# Substitutions in a minibinder for a DZANK-type domain

A phenylalanine on one of the target's strands lay against four side chains of a single binder helix. The target was a DZANK-type domain-containing protein from Chloroflexota, and the binder an 83-residue helical miniprotein. All structures and effects on binding were computed rather than measured.

Target sequence: MQTCSRCNAQAQDYESECPRCHASLAEFSATAVALRRLQTNARVANVRVVAEANACPACQQVAGTYAKDQAPHLPVPGCSCPNGCCCFYEPMLTEIYP

Starting binder: QSPSEIMEREILAELRKQFPNESEFTIRKFYNAMIMFFMDGEEGYALQGVEFKSGAEERAFRRLMRRLKRRYRRRYGSKFFHQ

Structure prediction before any mutation:
Amino acid sequence: MQTCSRCNAQAQDYESECPRCHASLAEFSATAVALRRLQTNARVANVRVVAEANACPACQQVAGTYAKDQAPHLPVPGCSCPNGCCCFYEPMLTEIYP
Amino acid sequence: QSPSEIMEREILAELRKQFPNESEFTIRKFYNAMIMFFMDGEEGYALQGVEFKSGAEERAFRRLMRRLKRRYRRRYGSKFFHQ
Repeated sequence: MQTCSRCNAQAQDYESECPRCHASLAEFSATAVALRRLQTNARVANVRVVAEANACPACQQVAGTYAKDQAPHLPVPGCSCPNGCCCFYEPMLTEIYP
Repeated sequence: QSPSEIMEREILAELRKQFPNESEFTIRKFYNAMIMFFMDGEEGYALQGVEFKSGAEERAFRRLMRRLKRRYRRRYGSKFFHQ
């Protein structure tokens, strides 16, 4: 399942555009925006793709830690989960200072 | 332990306490939303794609998120956290 970051409409994994506002989901899905924000943050070196314990094989294969510029795009291609891909990006923080 | 490891442990413990009926996967999702909010200051972006069992749960999460942002910004300074 994809969420449009511009209008919050839901979209199926296979849809390339938001069904409500027609924004490109490759660019404006919640996960695409989240990844771009992590990639532009200097304090983030790595991201983790987190999958549910009972996720489909495609999601389980993709789960793991990546350099932020090497992370796979979501939704995971070939995901067979009944409600679509539920993976998300998690920032791996390098430092937090007082 | 590093400051980020301490913060992660504390946030996860707080989330488990506040939302004892949520799965560990959902708790992790809540943690991620909270960190995204800390970095960019946008509640709307942070909660996109996050499902709550009720409006009451969502309101409780939003209050916790704001409270913890203040706590950790005070403890670690503003360089990581959005204004």

That phenylalanine, Phe88, met the binder's second helix, which also reached the target's Glu90 and Arg37. The binder's first and fourth helices rested on Ile96, in the target's C-terminal tail.

## Lysine in place of Glu8

With lysine in place of Glu8, the design was predicted to bind far more strongly than the start. This first-helix glutamate had made no steady target contact, whereas lysine formed a salt bridge with the target's Glu90. The charge reversal probably gained more from that attraction than it lost by approaching the target's positive Arg48. This design became the current lead.

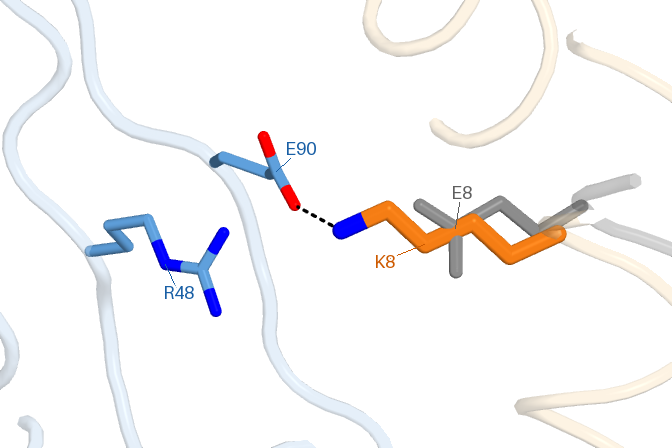
Lysine (orange) in place of Glu8 (gray), with target Arg48 and Glu90 in blue. Each close-up shows one of several predicted models, with close polar atoms joined by dashes; the description keeps to bonds found in a majority of the models.

## Serine in place of Pro3

Much weaker binding than the current lead's was computed for serine in place of Pro3. Proline, at the start of the first helix, had lain against the target's Ile96 and Tyr97. The small, polar serine kept only Ile96, suggesting that the ring's nonpolar surface mattered here.

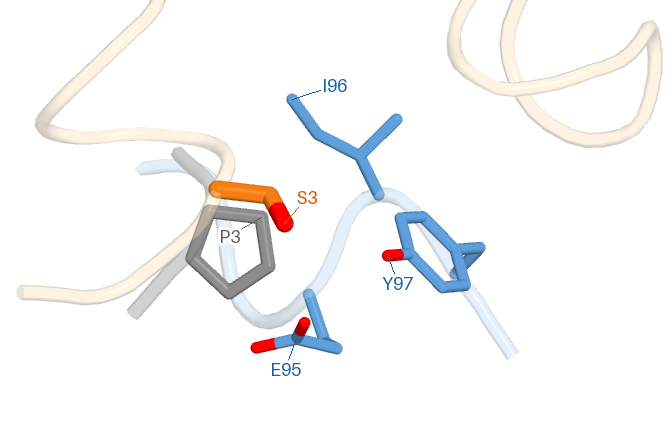
Serine in place of Pro3, with target Glu95, Ile96 and Tyr97.

## Arginine in place of Phe25

Arginine in place of Phe25 was evaluated, and the modelled binder bound far more weakly than the current lead. From the second helix, phenylalanine had covered the target's Val50, Ala51, Glu52, Cys86 and Phe88. Arginine gained a salt bridge to Glu52 and a hydrogen bond to the Cys86 backbone but left Val50 and Ala51, apparently a poor trade.

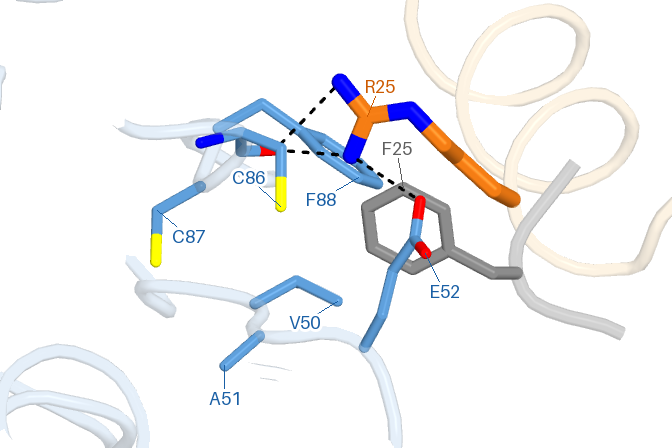
Arginine in place of Phe25, with target Val50, Ala51, Glu52, Cys86 and Phe88.

## Tryptophan in place of Phe81

The design with tryptophan in place of Phe81 was predicted to bind about as strongly as the current lead. This loop phenylalanine had only grazed the target's Arg43, and tryptophan found no lasting partner, so little contact was at stake. Phenylalanine stayed.

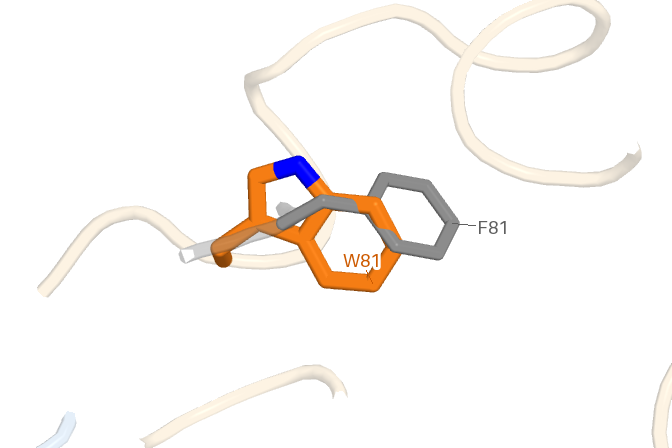
Tryptophan in place of Phe81, with no target residue near enough to draw.

## Arginine in place of Pro3

For arginine in place of Pro3, computed binding fell far below the current lead's. Arginine made hydrogen bonds with the target's Glu95 and Ile96 and reached Pro98, but gave up Tyr97. A long, flexible side chain may have been a poor replacement for a compact ring.

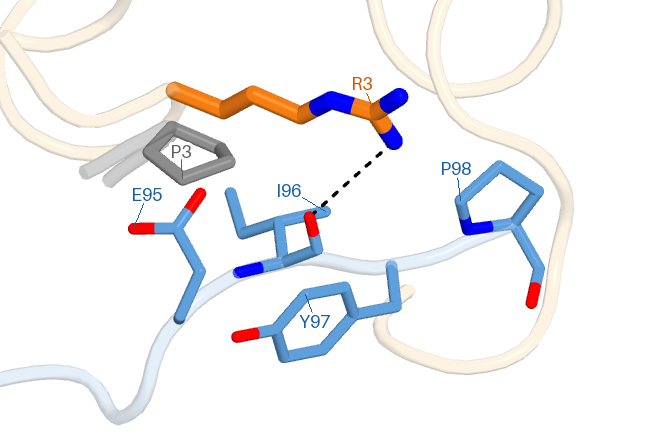
Arginine in place of Pro3, with target Glu95 through Pro98.

## Histidine in place of Phe81

Histidine in place of Phe81 gave a binder expected to bind far more weakly than the current lead. Histidine hydrogen-bonded to the target's Arg43, but the binder shifted, and its Met7, Tyr31 and Met39 lost the target's Ile96, Glu90 and Pro91, respectively. A bond at the edge seemingly came at the expense of packing across the interface.

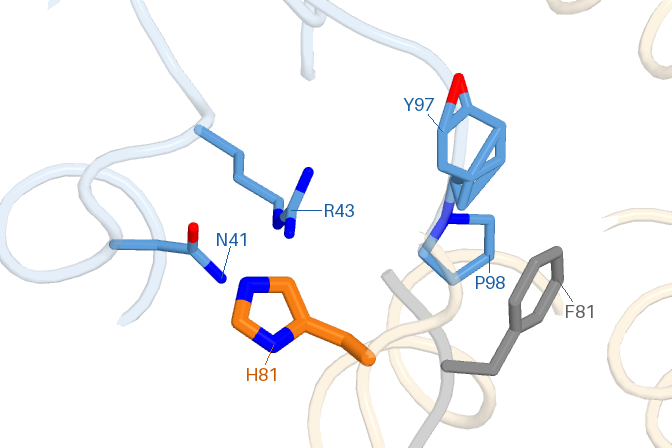
Histidine in place of Phe81, with target Asn41, Arg43, Tyr97 and Pro98.

## Phenylalanine in place of Lys29

With phenylalanine in place of Lys29, the design was predicted to bind far less strongly than the current lead. Both side chains lay against the target's Phe88 from the second helix, so the local contacts did not explain the drop. Farther away, the binder's Glu43 lost a salt bridge to the target's Arg37.

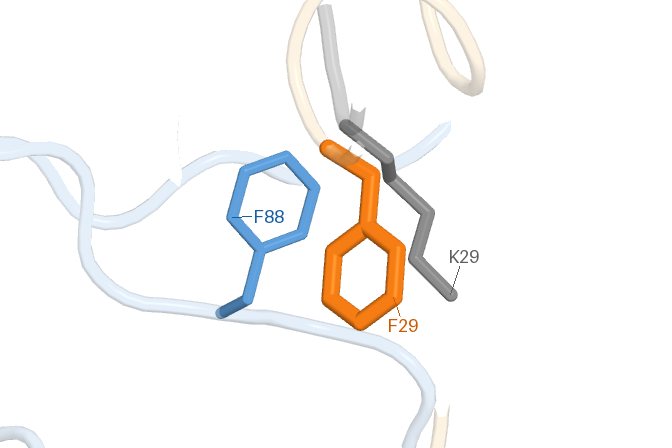
Phenylalanine in place of Lys29, with target Phe88.

## Leucine in place of Tyr76

Much weaker binding than the current lead's was computed for leucine in place of Tyr76. The fourth-helix tyrosine had spanned the target's Ile96 and Tyr97, while leucine reached only Tyr97. The binder shifted, and its Pro3 and Met7 also left Ile96, suggesting that the larger ring had helped seat the target's tail.

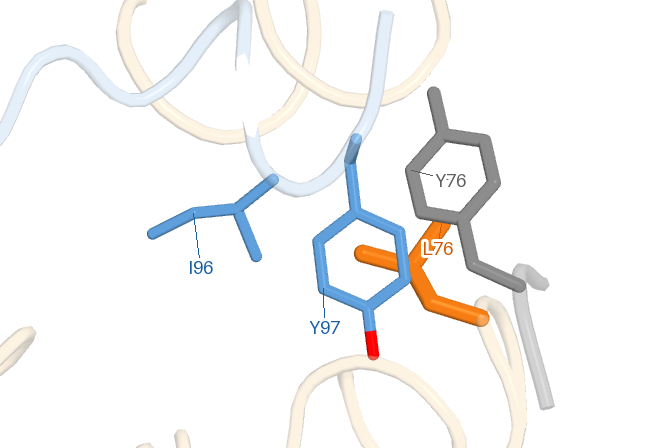
Leucine in place of Tyr76, with target Ile96 and Tyr97.

## Tyrosine in place of Phe25

Tyrosine in place of Phe25 was evaluated, and the modelled binder bound more weakly than the current lead. Tyrosine kept the target's Glu52 and Phe88 and hydrogen-bonded to the Cys86 backbone, but lost Val50 and Ala51. Accommodating the hydroxyl probably drew the ring off those nonpolar residues.

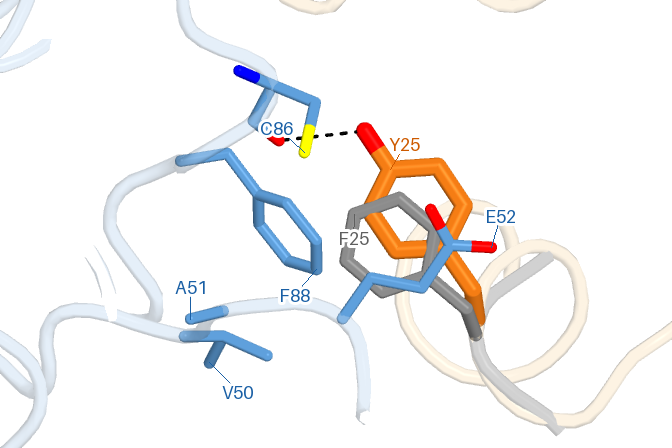
Tyrosine in place of Phe25, with target Val50, Ala51, Glu52, Cys86 and Phe88.

## Asparagine in place of Phe25

The design with asparagine in place of Phe25 was predicted to bind far less strongly than the current lead. Of the target patch that phenylalanine had covered, the short amide touched only Phe88. Like arginine and tyrosine, it pointed to a need for broad nonpolar coverage here.

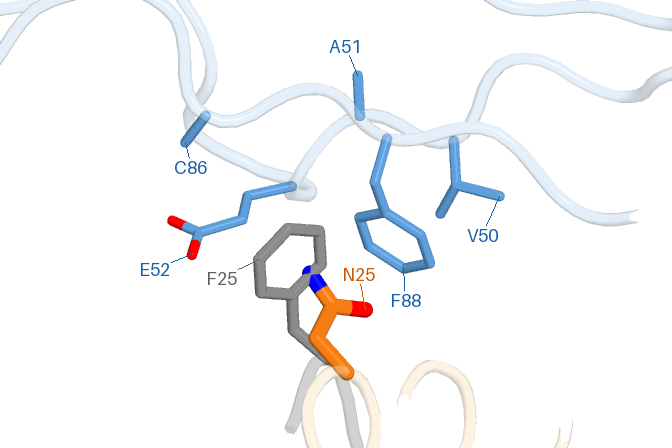
Asparagine in place of Phe25, with target Val50, Ala51, Glu52, Cys86 and Phe88.

## Leucine in place of Pro3

For leucine in place of Pro3, computed binding was far weaker than the current lead's. Leucine retained the target's Ile96 and Tyr97 and added Pro98, so nonpolar contact alone seemed insufficient. The cost may have arisen elsewhere: as with serine and arginine here, the binder's Glu43 lost the target's Arg37, and its Leu47 lost the target's Ala30.

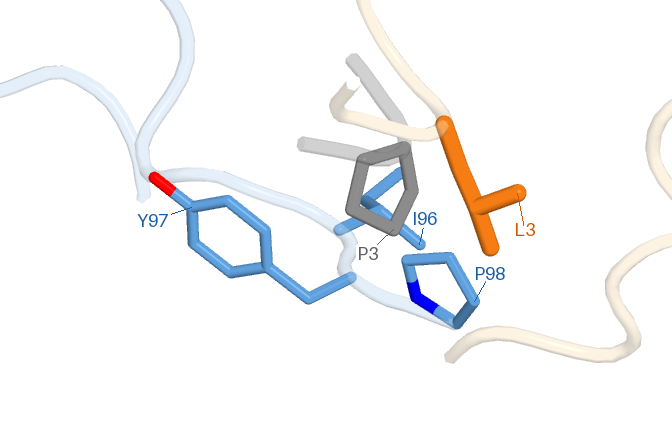
Leucine in place of Pro3, with target Ile96, Tyr97 and Pro98.

## Tyrosine in place of Asn32

Tyrosine in place of Asn32 gave a binder expected to bind far more weakly than the current lead. Midway along the second helix, asparagine had touched the target's Phe88 and hydrogen-bonded to the Tyr89 backbone. Tyrosine lay against Phe88, Tyr89 and Pro91 without that bond, and may have been too bulky so near the strand.

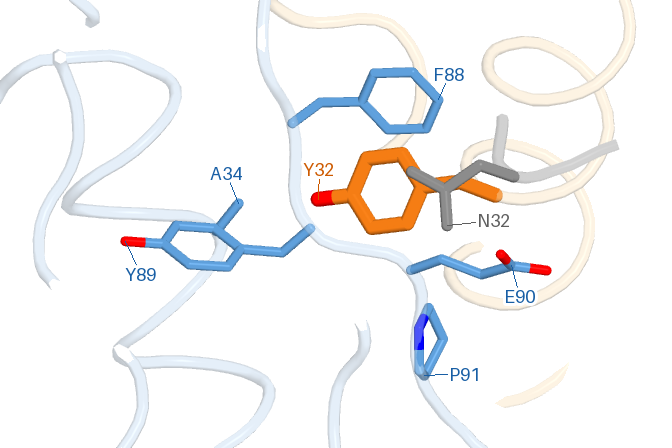
Tyrosine in place of Asn32, with target Ala34 and Phe88 through Pro91.

## Tyrosine in place of Leu47

With tyrosine in place of Leu47, the design was predicted to bind less strongly than the current lead. The third-helix leucine had nestled against Ala30, Val33, Ala34 and Arg37 on a target helix. Tyrosine held none of these contacts, probably because its long, flat side chain fitted that surface poorly.

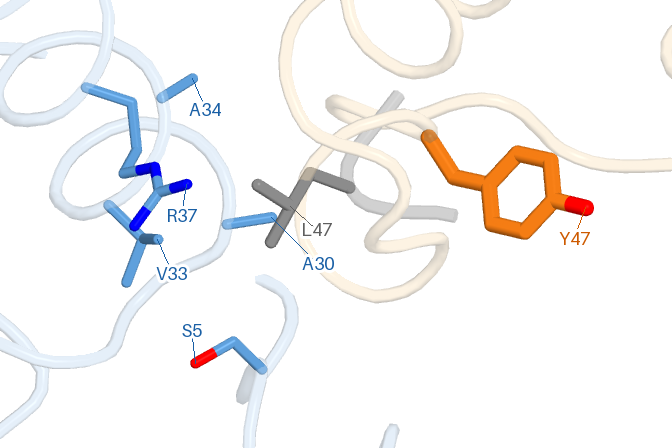
Tyrosine in place of Leu47, with target Ser5, Ala30, Val33, Ala34 and Arg37.

## Phenylalanine in place of Asp40

Much tighter binding than the current lead's was computed for phenylalanine in place of Asp40. The second-helix aspartate had formed a salt bridge with the target's Arg37, whereas phenylalanine lay against both Arg37 and Leu38. Nearby, the binder's Met36 and Met39 picked up the target's Ala34 and Leu38, respectively. Arginine offers a hydrocarbon stem and a flat face as well as a charge, and the enlarged nonpolar cluster apparently outweighed the lost ion pair. This design, which also carried Lys8, became the current lead.

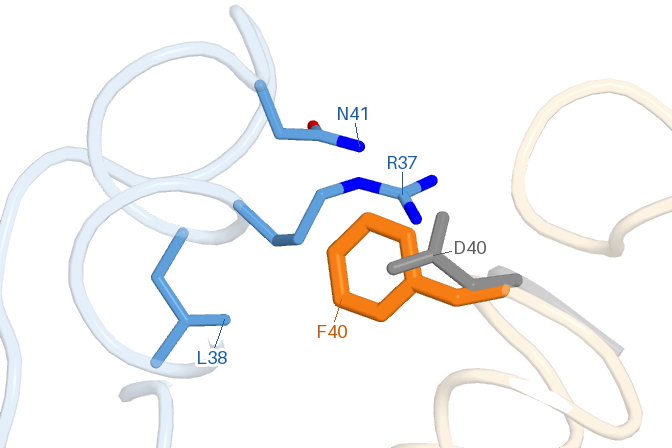
Phenylalanine in place of Asp40, with target Arg37, Leu38 and Asn41.

## Serine in place of Pro3, alongside Phe40

Serine in place of Pro3 was evaluated on this background, and the modelled binder bound about as strongly as the current lead. Serine now hydrogen-bonded to the target's Glu95 and to the backbone of Ile96 and Tyr97, which plausibly made up for proline's lost packing. Proline was retained.

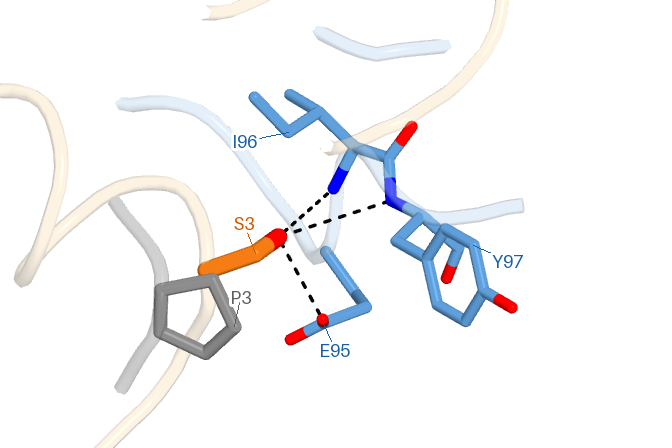
Serine in place of Pro3, with target Glu95, Ile96 and Tyr97.

## Tyrosine in place of Lys29

The design with tyrosine in place of Lys29 was predicted to bind far less strongly than the current lead. Contact with the target's Phe88 persisted, but the binder's Glu43 lost the target's Arg37, and its Leu47 left the target's Ala30 and Val33. Both aromatic substitutions here may therefore have disturbed the fit at a distance.

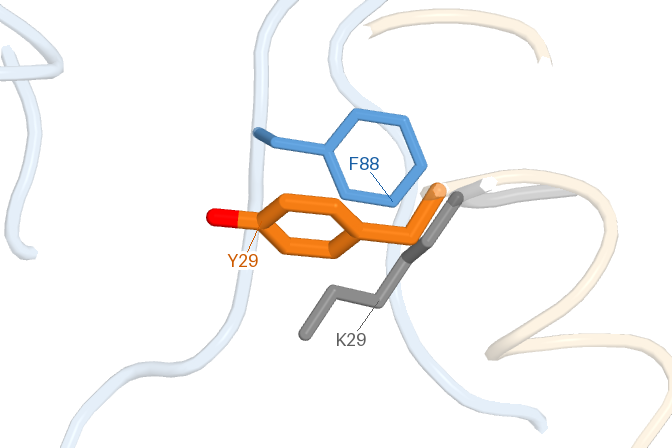
Tyrosine in place of Lys29, with target Phe88.

## Alanine in place of Asn32

For alanine in place of Asn32, computed binding was tighter than the current lead's. Alanine kept contact with the target's Phe88 and Glu90 while giving up the hydrogen bond to Tyr89. The binder's Ile35 gained the target's Pro91, and its Met39 the target's Val44. Since tyrosine had also lost that bond, alanine's small size and preference for helices offered a likely explanation for the difference. This design became the current lead.

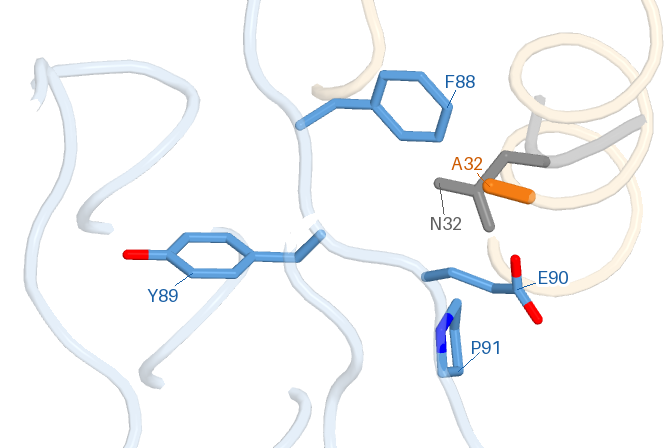
Alanine in place of Asn32, with target Phe88 through Pro91.

## Serine in place of Pro3, alongside Ala32 and Phe40

Serine in place of Pro3 gave a binder expected to bind about as strongly as the current lead. Hydrogen bonds to the target's Glu95, Ile96 and Tyr97 again replaced proline's packing, in what seemed an even exchange. The substitution was not carried forward.

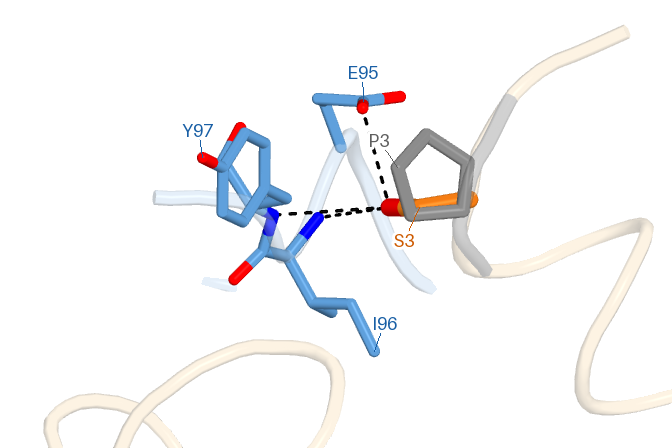
Serine in place of Pro3, with target Glu95, Ile96 and Tyr97.

## Lys8, Ala32 and Phe40 together

The best design combined lysine in place of Glu8, alanine in place of Asn32 and phenylalanine in place of Asp40. It had a confidently modelled interface and was predicted to bind far more strongly than the start.

Final binder: QSPSEIMKREILAELRKQFPNESEFTIRKFYAAMIMFFMFGEEGYALQGVEFKSGAEERAFRRLMRRLKRRYRRRYGSKFFHQ

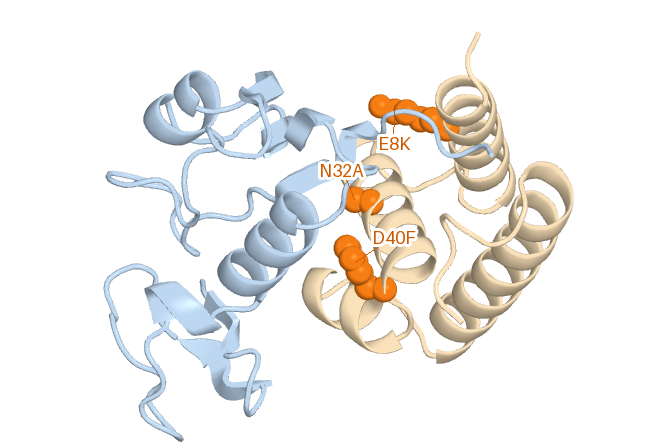
The final complex, with the target pale blue, the binder pale orange and side chains that differ from the start as orange spheres.

The predictions favored a largely nonpolar second helix on the binder: phenylalanine at 25 for the target patch around Val50 and Phe88, a small residue at 32 beside the strand, and phenylalanine at 40 against the target's Arg37 and Leu38. Around that helix, they favored lysine at 8 for the target's Glu90, leucine at 47 for its helix and tyrosine at 76 for its tail. Proline suited binder position 3 throughout, and serine matched it only in designs carrying Phe40.

The binder substitutions to avoid, by these predictions, were aromatic rings at 29, tyrosine at 32 or 47, more polar residues at 25, arginine or leucine at 3, leucine at 76 and histidine at 81. On this target, a new hydrogen bond was seldom predicted to repay the loss of well-fitted packing.